User: My target is a NUDIX hydrolase from Actinomycetes, possibly just one domain of it, and my binder is a nanobody.

Target sequence: MSDERLIATVPAAPWLPHGSHAEAWAGHECLVPDPCIIVRLLLVRHTTRGVEFFCVPTPRGLDLPSLPLSAGSAGVSTTEGVSSLASKTLGRADIEHRCVGYIRNVVPEGDADYPHPKPWAHVPVFVPTKGTEPVCEGSWVSLDDARPELQGRHWLPIVEHHLSTFATR

Starting nanobody: EVQLVESGGGVVQPGGSLRLSCAASGFILSDEVNYWYRQAAGIERELIASINPAGLITYVDSVKGRFTISRDNSENTMYLQMNSLRAEDTGLYYCATVIFDFDYSTVVWGQGTLVTVSS

What is the site like?

Advisor: Numbering sequentially along each chain, the nanobody's CDR1 and CDR2 meet target residues L67 to V76, a strand leading into a loop rich in small residues. CDR3 faces the target's basic R40 and R60 and the rings of P14, W15, P115, H116 and H154. All structures and binding effects here, however plausible, are predicted rather than measured.

User: What would you expect V33S to do to binding?

Advisor: Probably weaken it. In the parent, the best design so far, this CDR1 valine rests against target P68 and S70. Serine offers less nonpolar surface, which may be why the candidate has no reliable pose.

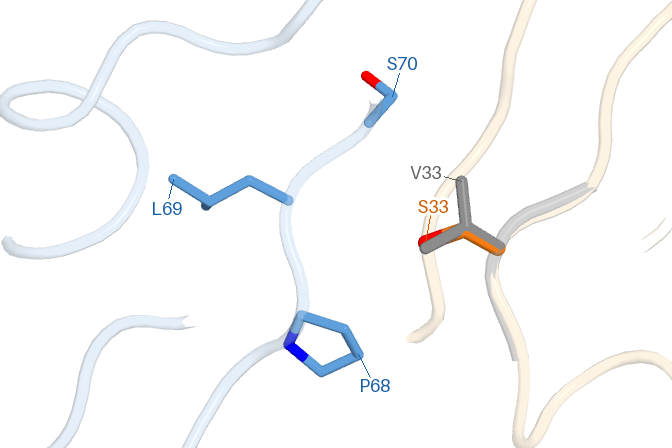
V33S is overlaid on the parent's pose, with the old side chain gray, the new one orange and target P68, L69 and S70 blue. Only one of the repeated predictions is pictured each time, with dashes for its possible hydrogen bonds; the description keeps to bonds found in a majority of the models.

User: Is D103Y affinity-enhancing, affinity-reducing or affinity-neutral?

Advisor: Affinity-reducing, as predicted. The CDR3 aspartate forms a salt bridge with target R40 and a hydrogen bond with H154. Tyrosine's placement is uncertain, but a neutral ring cannot supply that charge pairing.

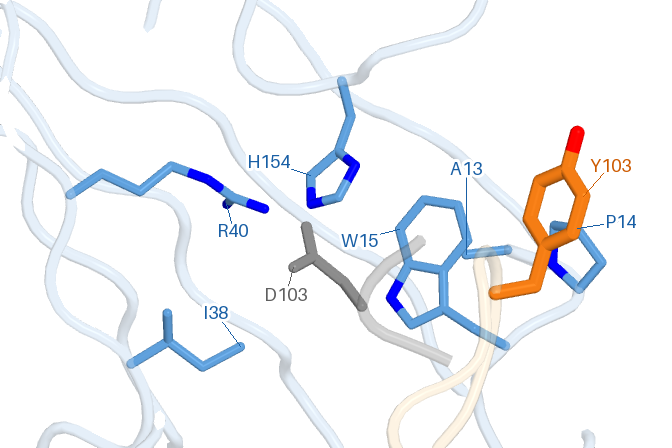
D103Y is overlaid on the parent's pose near target W15, R40 and H154.

User: Is Y104P better, worse or the same as the parent?

Advisor: Predicted to be worse. The CDR3 tyrosine lies against target P14 and W15, and no dependable pose emerges with proline. Losing the aromatic face or constraining the backbone could be responsible.

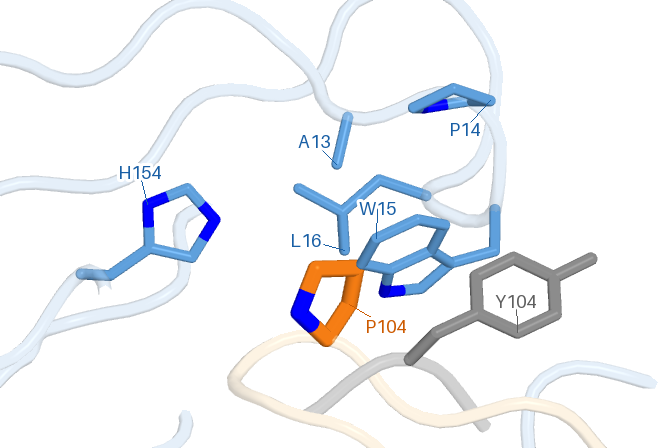
Y104P is shown with target P14, W15 and H154.

User: How should V33Y+V98F affect binding?

Advisor: It probably weakens it. Binder V33 touches target P68 and S70, while V98 in CDR3 touches target P115. Larger rings may crowd these spots, but the pose is unresolved and neither change can be blamed alone.

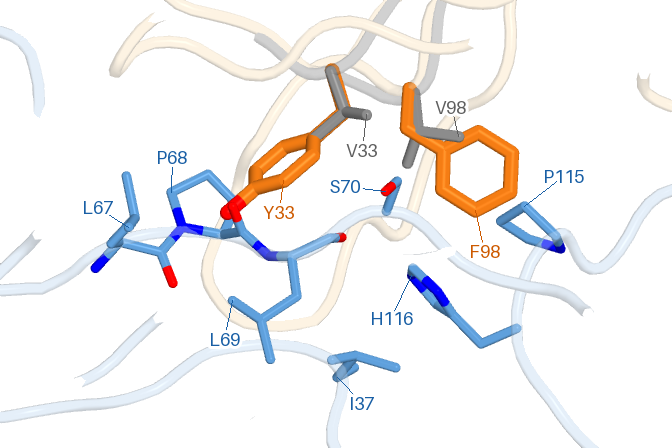
V33Y+V98F is overlaid on the parent's pose near target P68, S70 and P115.

User: How would you categorise Y104D?

Advisor: Likely affinity-reducing. The candidate cannot be placed with confidence. A short, charged aspartate is presumably a poor substitute for tyrosine against the rings of target P14 and W15.

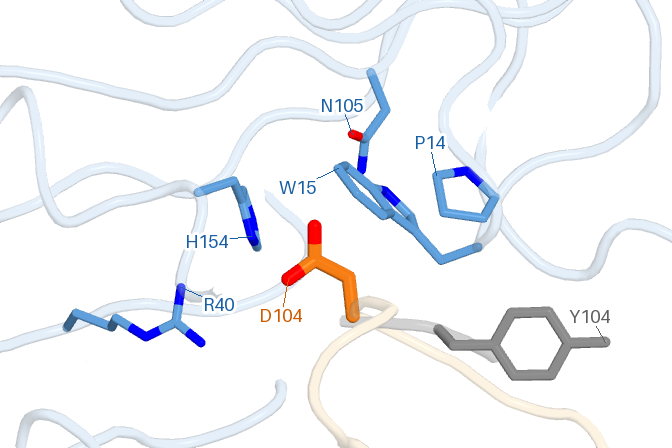
Y104D is shown with target P14, W15 and R40.

User: How does P53R+L56V compare with the parent?

Advisor: Worse, by prediction. In CDR2, P53 contacts target L67 and P68, and L56 reaches target V76. A bulky charge or a shorter reach could spoil this nonpolar packing, though no trustworthy pose settles it.

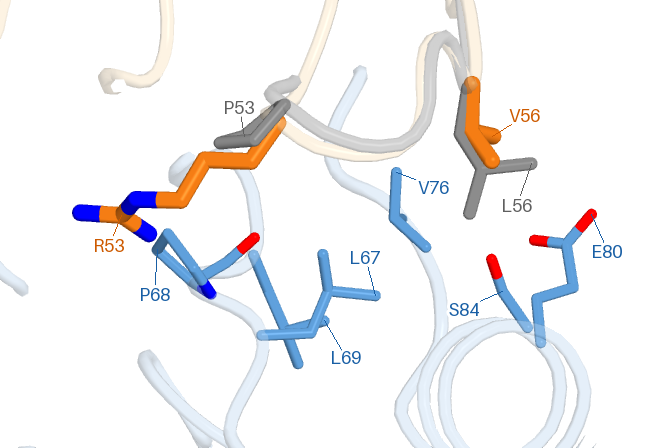
P53R+L56V is overlaid on the parent's pose near target L67, P68 and V76.

User: What might S105I do to binding?

Advisor: Probably weaken it. The CDR3 serine sits against target H116 and hydrogen-bonds to it. Isoleucine adds bulk and lacks a hydroxyl, which may explain why no clear pose appears.

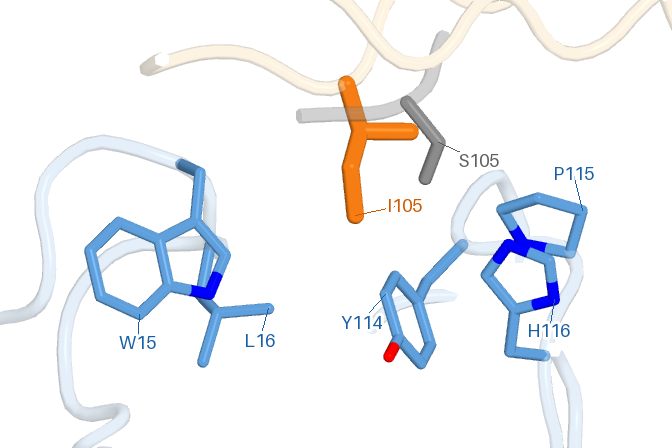
S105I is shown with target W15, P115 and H116.

User: Which category fits T58A?

Advisor: Strongly affinity-enhancing in the prediction, so this becomes the parent. Alanine keeps this CDR2 position's contacts with target A74 and G75. Binder S50 gains a hydrogen bond to the target's A74 backbone, and binder V33 and V60 now touch target L69 and S73 respectively, although binder V107 leaves target P115. The smaller side chain plausibly lets the target loop settle closer.

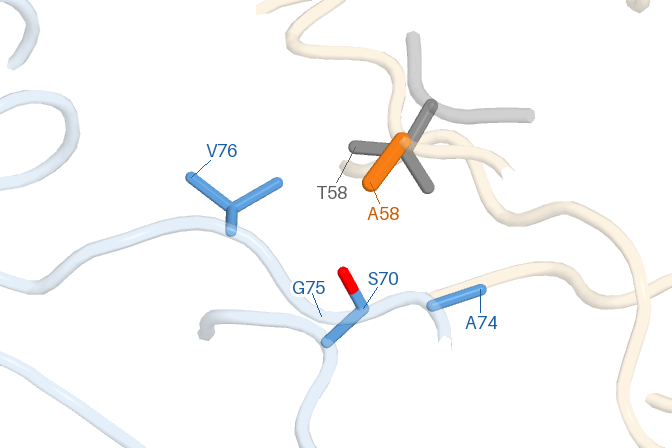
T58A is shown with target S70, A74, G75 and V76.

User: Is S50Y better, worse or the same?

Advisor: Predicted to be far worse. The CDR2 serine hydrogen-bonds to target S70 and the A74 backbone. The candidate has no convincing pose, and tyrosine is probably too large to reproduce those bonds.

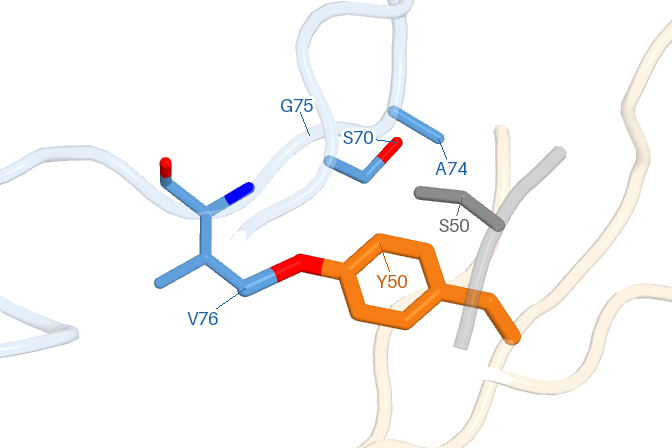
S50Y is shown with target S70, A74 and V76.

User: What would you expect P53S to do to binding?

Advisor: Probably strengthen it, and the change is kept. Proline presses against target L67 and P68, whereas serine only grazes them. The backbone of binder framework residue L47 gains a hydrogen bond to target S73, which binder V60 stops touching. Freeing the CDR2 backbone may help, but the local contacts do not explain the gain.

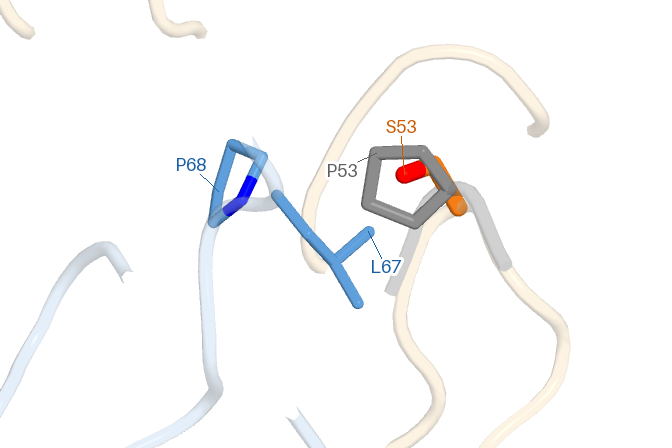
P53S is shown with target L67 and P68.

User: How would you classify N52L+F102G?

Advisor: Affinity-enhancing, as computed, so both join the parent. In CDR2, position 52 trades a hydrogen bond to the target's P68 backbone for packing against L69, S70 and V76. In CDR3, position 102 gives up target R60, D63 and R153, and glycine merely brushes I38.

Elsewhere, the binder's D101 backbone gains a hydrogen bond to target R60, binder V107 returns to target P115, and binder Y35 loses its bond to the target's A71 backbone. Leucine may suit its largely nonpolar neighbours and glycine may let CDR3 adjust, but their contributions cannot be separated.

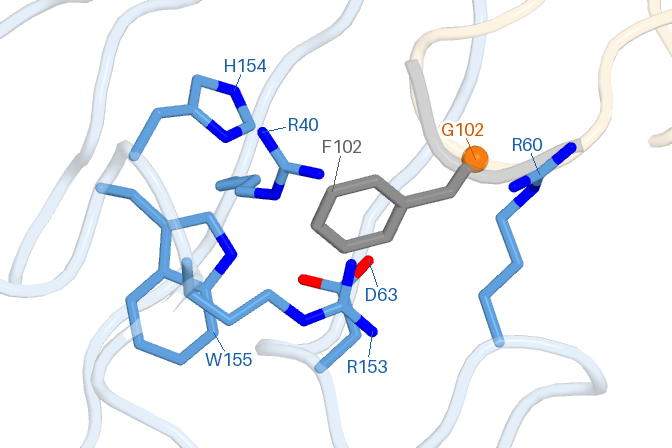
F102G is shown with target R60, D63 and R153.

User: How does V33L compare with this parent?

Advisor: Far worse, by prediction. Leucine touches target P68, L69 and S70 just as valine does, but binder L47 loses target G72 and S73, and binder A58 loses target A74. The extra length seems to push that loop away.

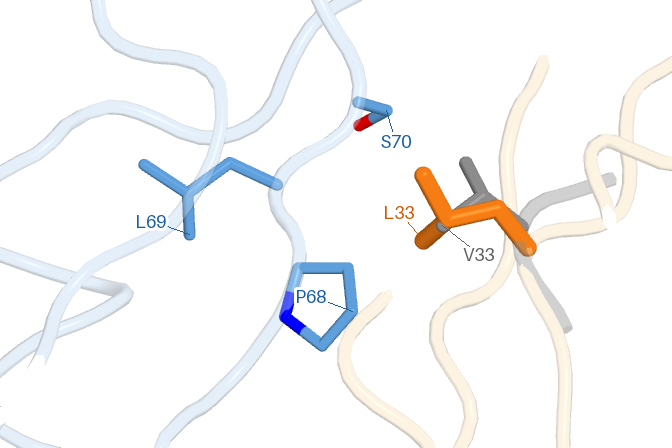
V33L is shown with target P68, L69 and S70.

User: What should L52N+Y104P do to binding?

Advisor: Probably weaken it greatly. It removes the leucine against target L69, S70 and V76 and the tyrosine against target P14, W15 and R60, leaving no reliable pose. Y104P is already unfavorable alone, so the cost of restoring asparagine is unclear.

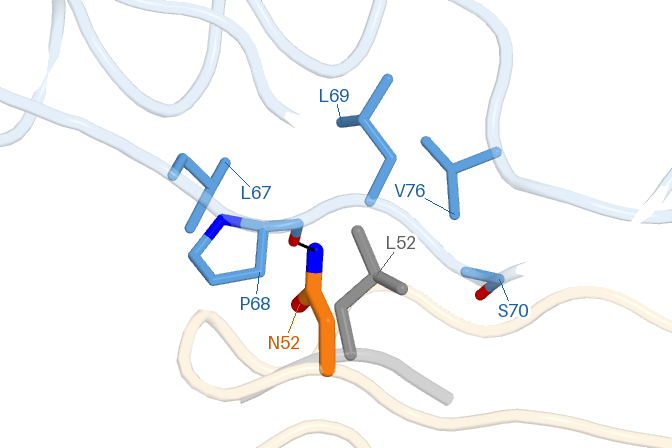
L52N is shown with target P68, L69, S70 and V76.

User: Which category fits S50N+D101M?

Advisor: Expected to be strongly affinity-reducing. Binder S50 bonds to target S70 and A74, while binder D101 forms a salt bridge with target R60. Asparagine may be too long and methionine has no charge, but the pose is uncertain and either change could dominate.

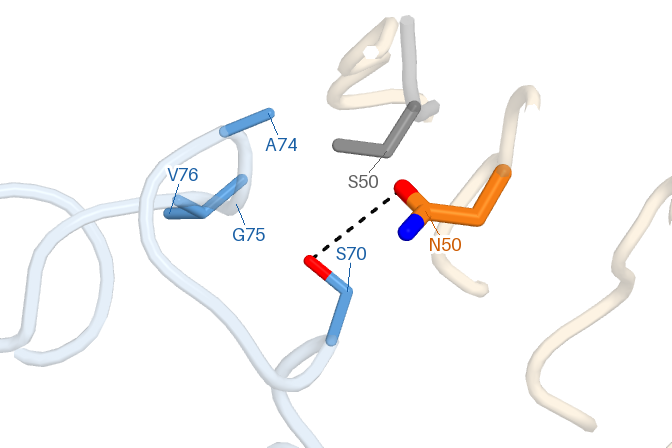
S50N is shown with target S70, A74 and G75.

User: Is Y104W better, worse or the same?

Advisor: Predicted to be about the same, so the parent keeps tyrosine. Tryptophan preserves the packing against target P14, W15 and R60, and its added hydrogen bond to the P14 backbone brings no evident benefit. An aromatic face seems to be what matters.

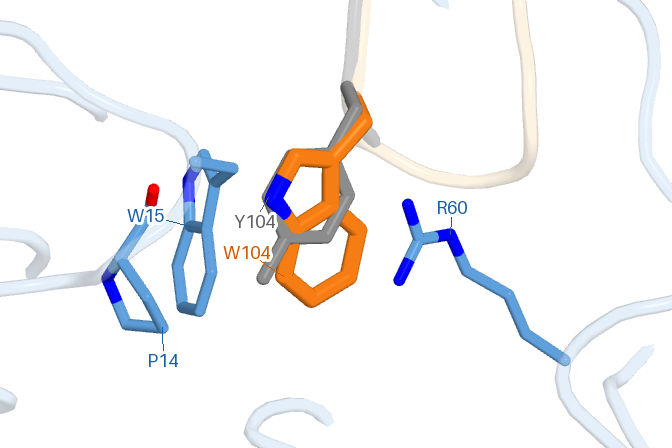
Y104W is shown with target P14, W15 and R60.

User: What would V98S+Y104R do to binding?

Advisor: Probably weaken it sharply. Serine loses valine's contact with target P115, and arginine retains target W15 but not P14 or R60. Binder L52 gains target L67, yet binder L47 loses target G72 and S73, and binder A58 loses target A74. Reduced packing or repulsion from target R60 could contribute.

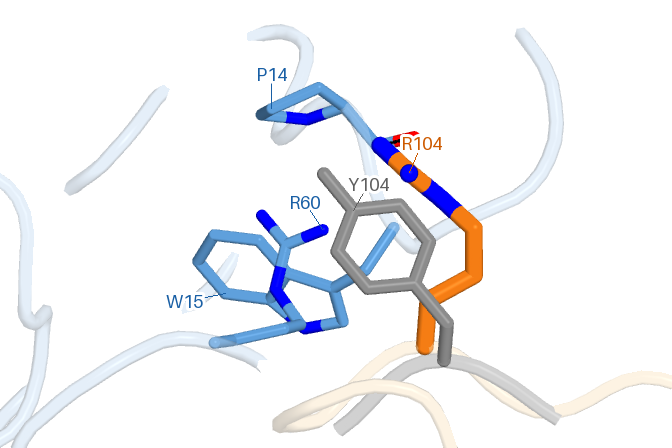
Y104R is shown with target P14, W15 and R60.

User: How would you categorise F100L+Y104Q?

Advisor: Strongly affinity-reducing in the prediction. Binder F100 nestles against target I38, P68 and H116, and binder Y104 against target P14, W15 and R60. The candidate lacks a dependable pose, perhaps because neither replacement offers a broad, flat ring, though their separate costs are unknown.

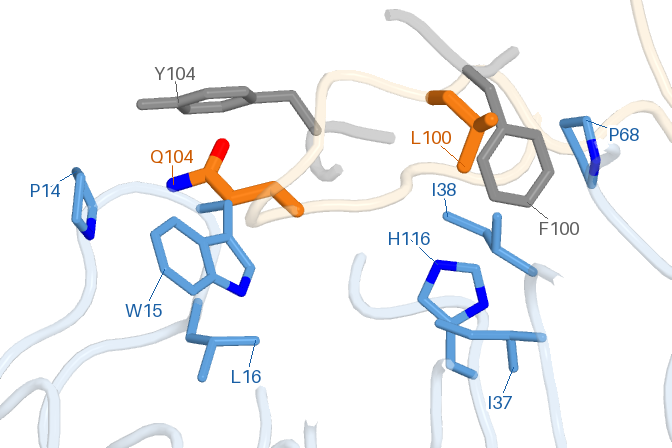
F100L+Y104Q is overlaid on the parent's pose near target P14, W15, I38, P68 and H116.

User: Which design comes out best overall?

Advisor: The one carrying N52L+P53S+T58A+F102G. It is predicted to bind far better than the start, with a confidently modelled interface.

Its sequence: EVQLVESGGGVVQPGGSLRLSCAASGFILSDEVNYWYRQAAGIERELIASILSAGLIAYVDSVKGRFTISRDNSENTMYLQMNSLRAEDTGLYYCATVIFDGDYSTVVWGQGTLVTVSS

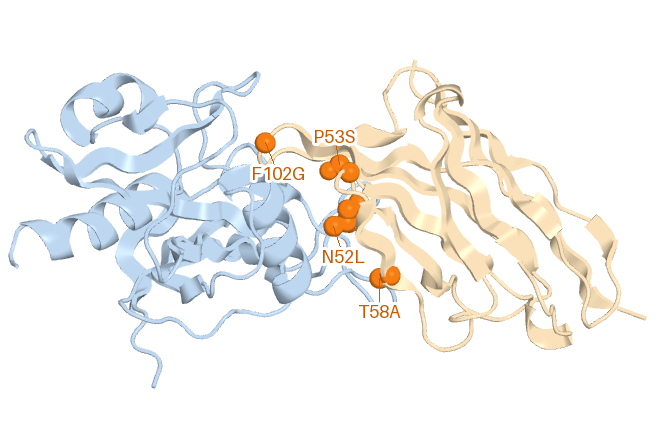
The whole complex is shown with the target pale blue, the binder pale orange and the side chains that differ from the start as orange spheres.

User: What does this target want from a binder?

Advisor: Along target L67 to V76, the predictions favor a close fit from compact binder residues: alanine at 58, the clearest single gain, serine at 50 for hydrogen bonding, and serine at 53. Position 33 does best with valine, as both serine and leucine fare worse. Leucine at 52 and glycine at 102 are supported only as a pair.

In CDR3, they favor aspartate at 103 facing target R40, tyrosine or tryptophan at 104 against target P14 and W15, and serine at 105 beside target H116. Binder V98, F100 and D101 also look worth keeping, though that evidence comes from combined changes. The predictions argue against adding bulk at binder positions 33, 50 or 58, removing the acids that face the target's arginines, or giving up the aromatic ring at 104.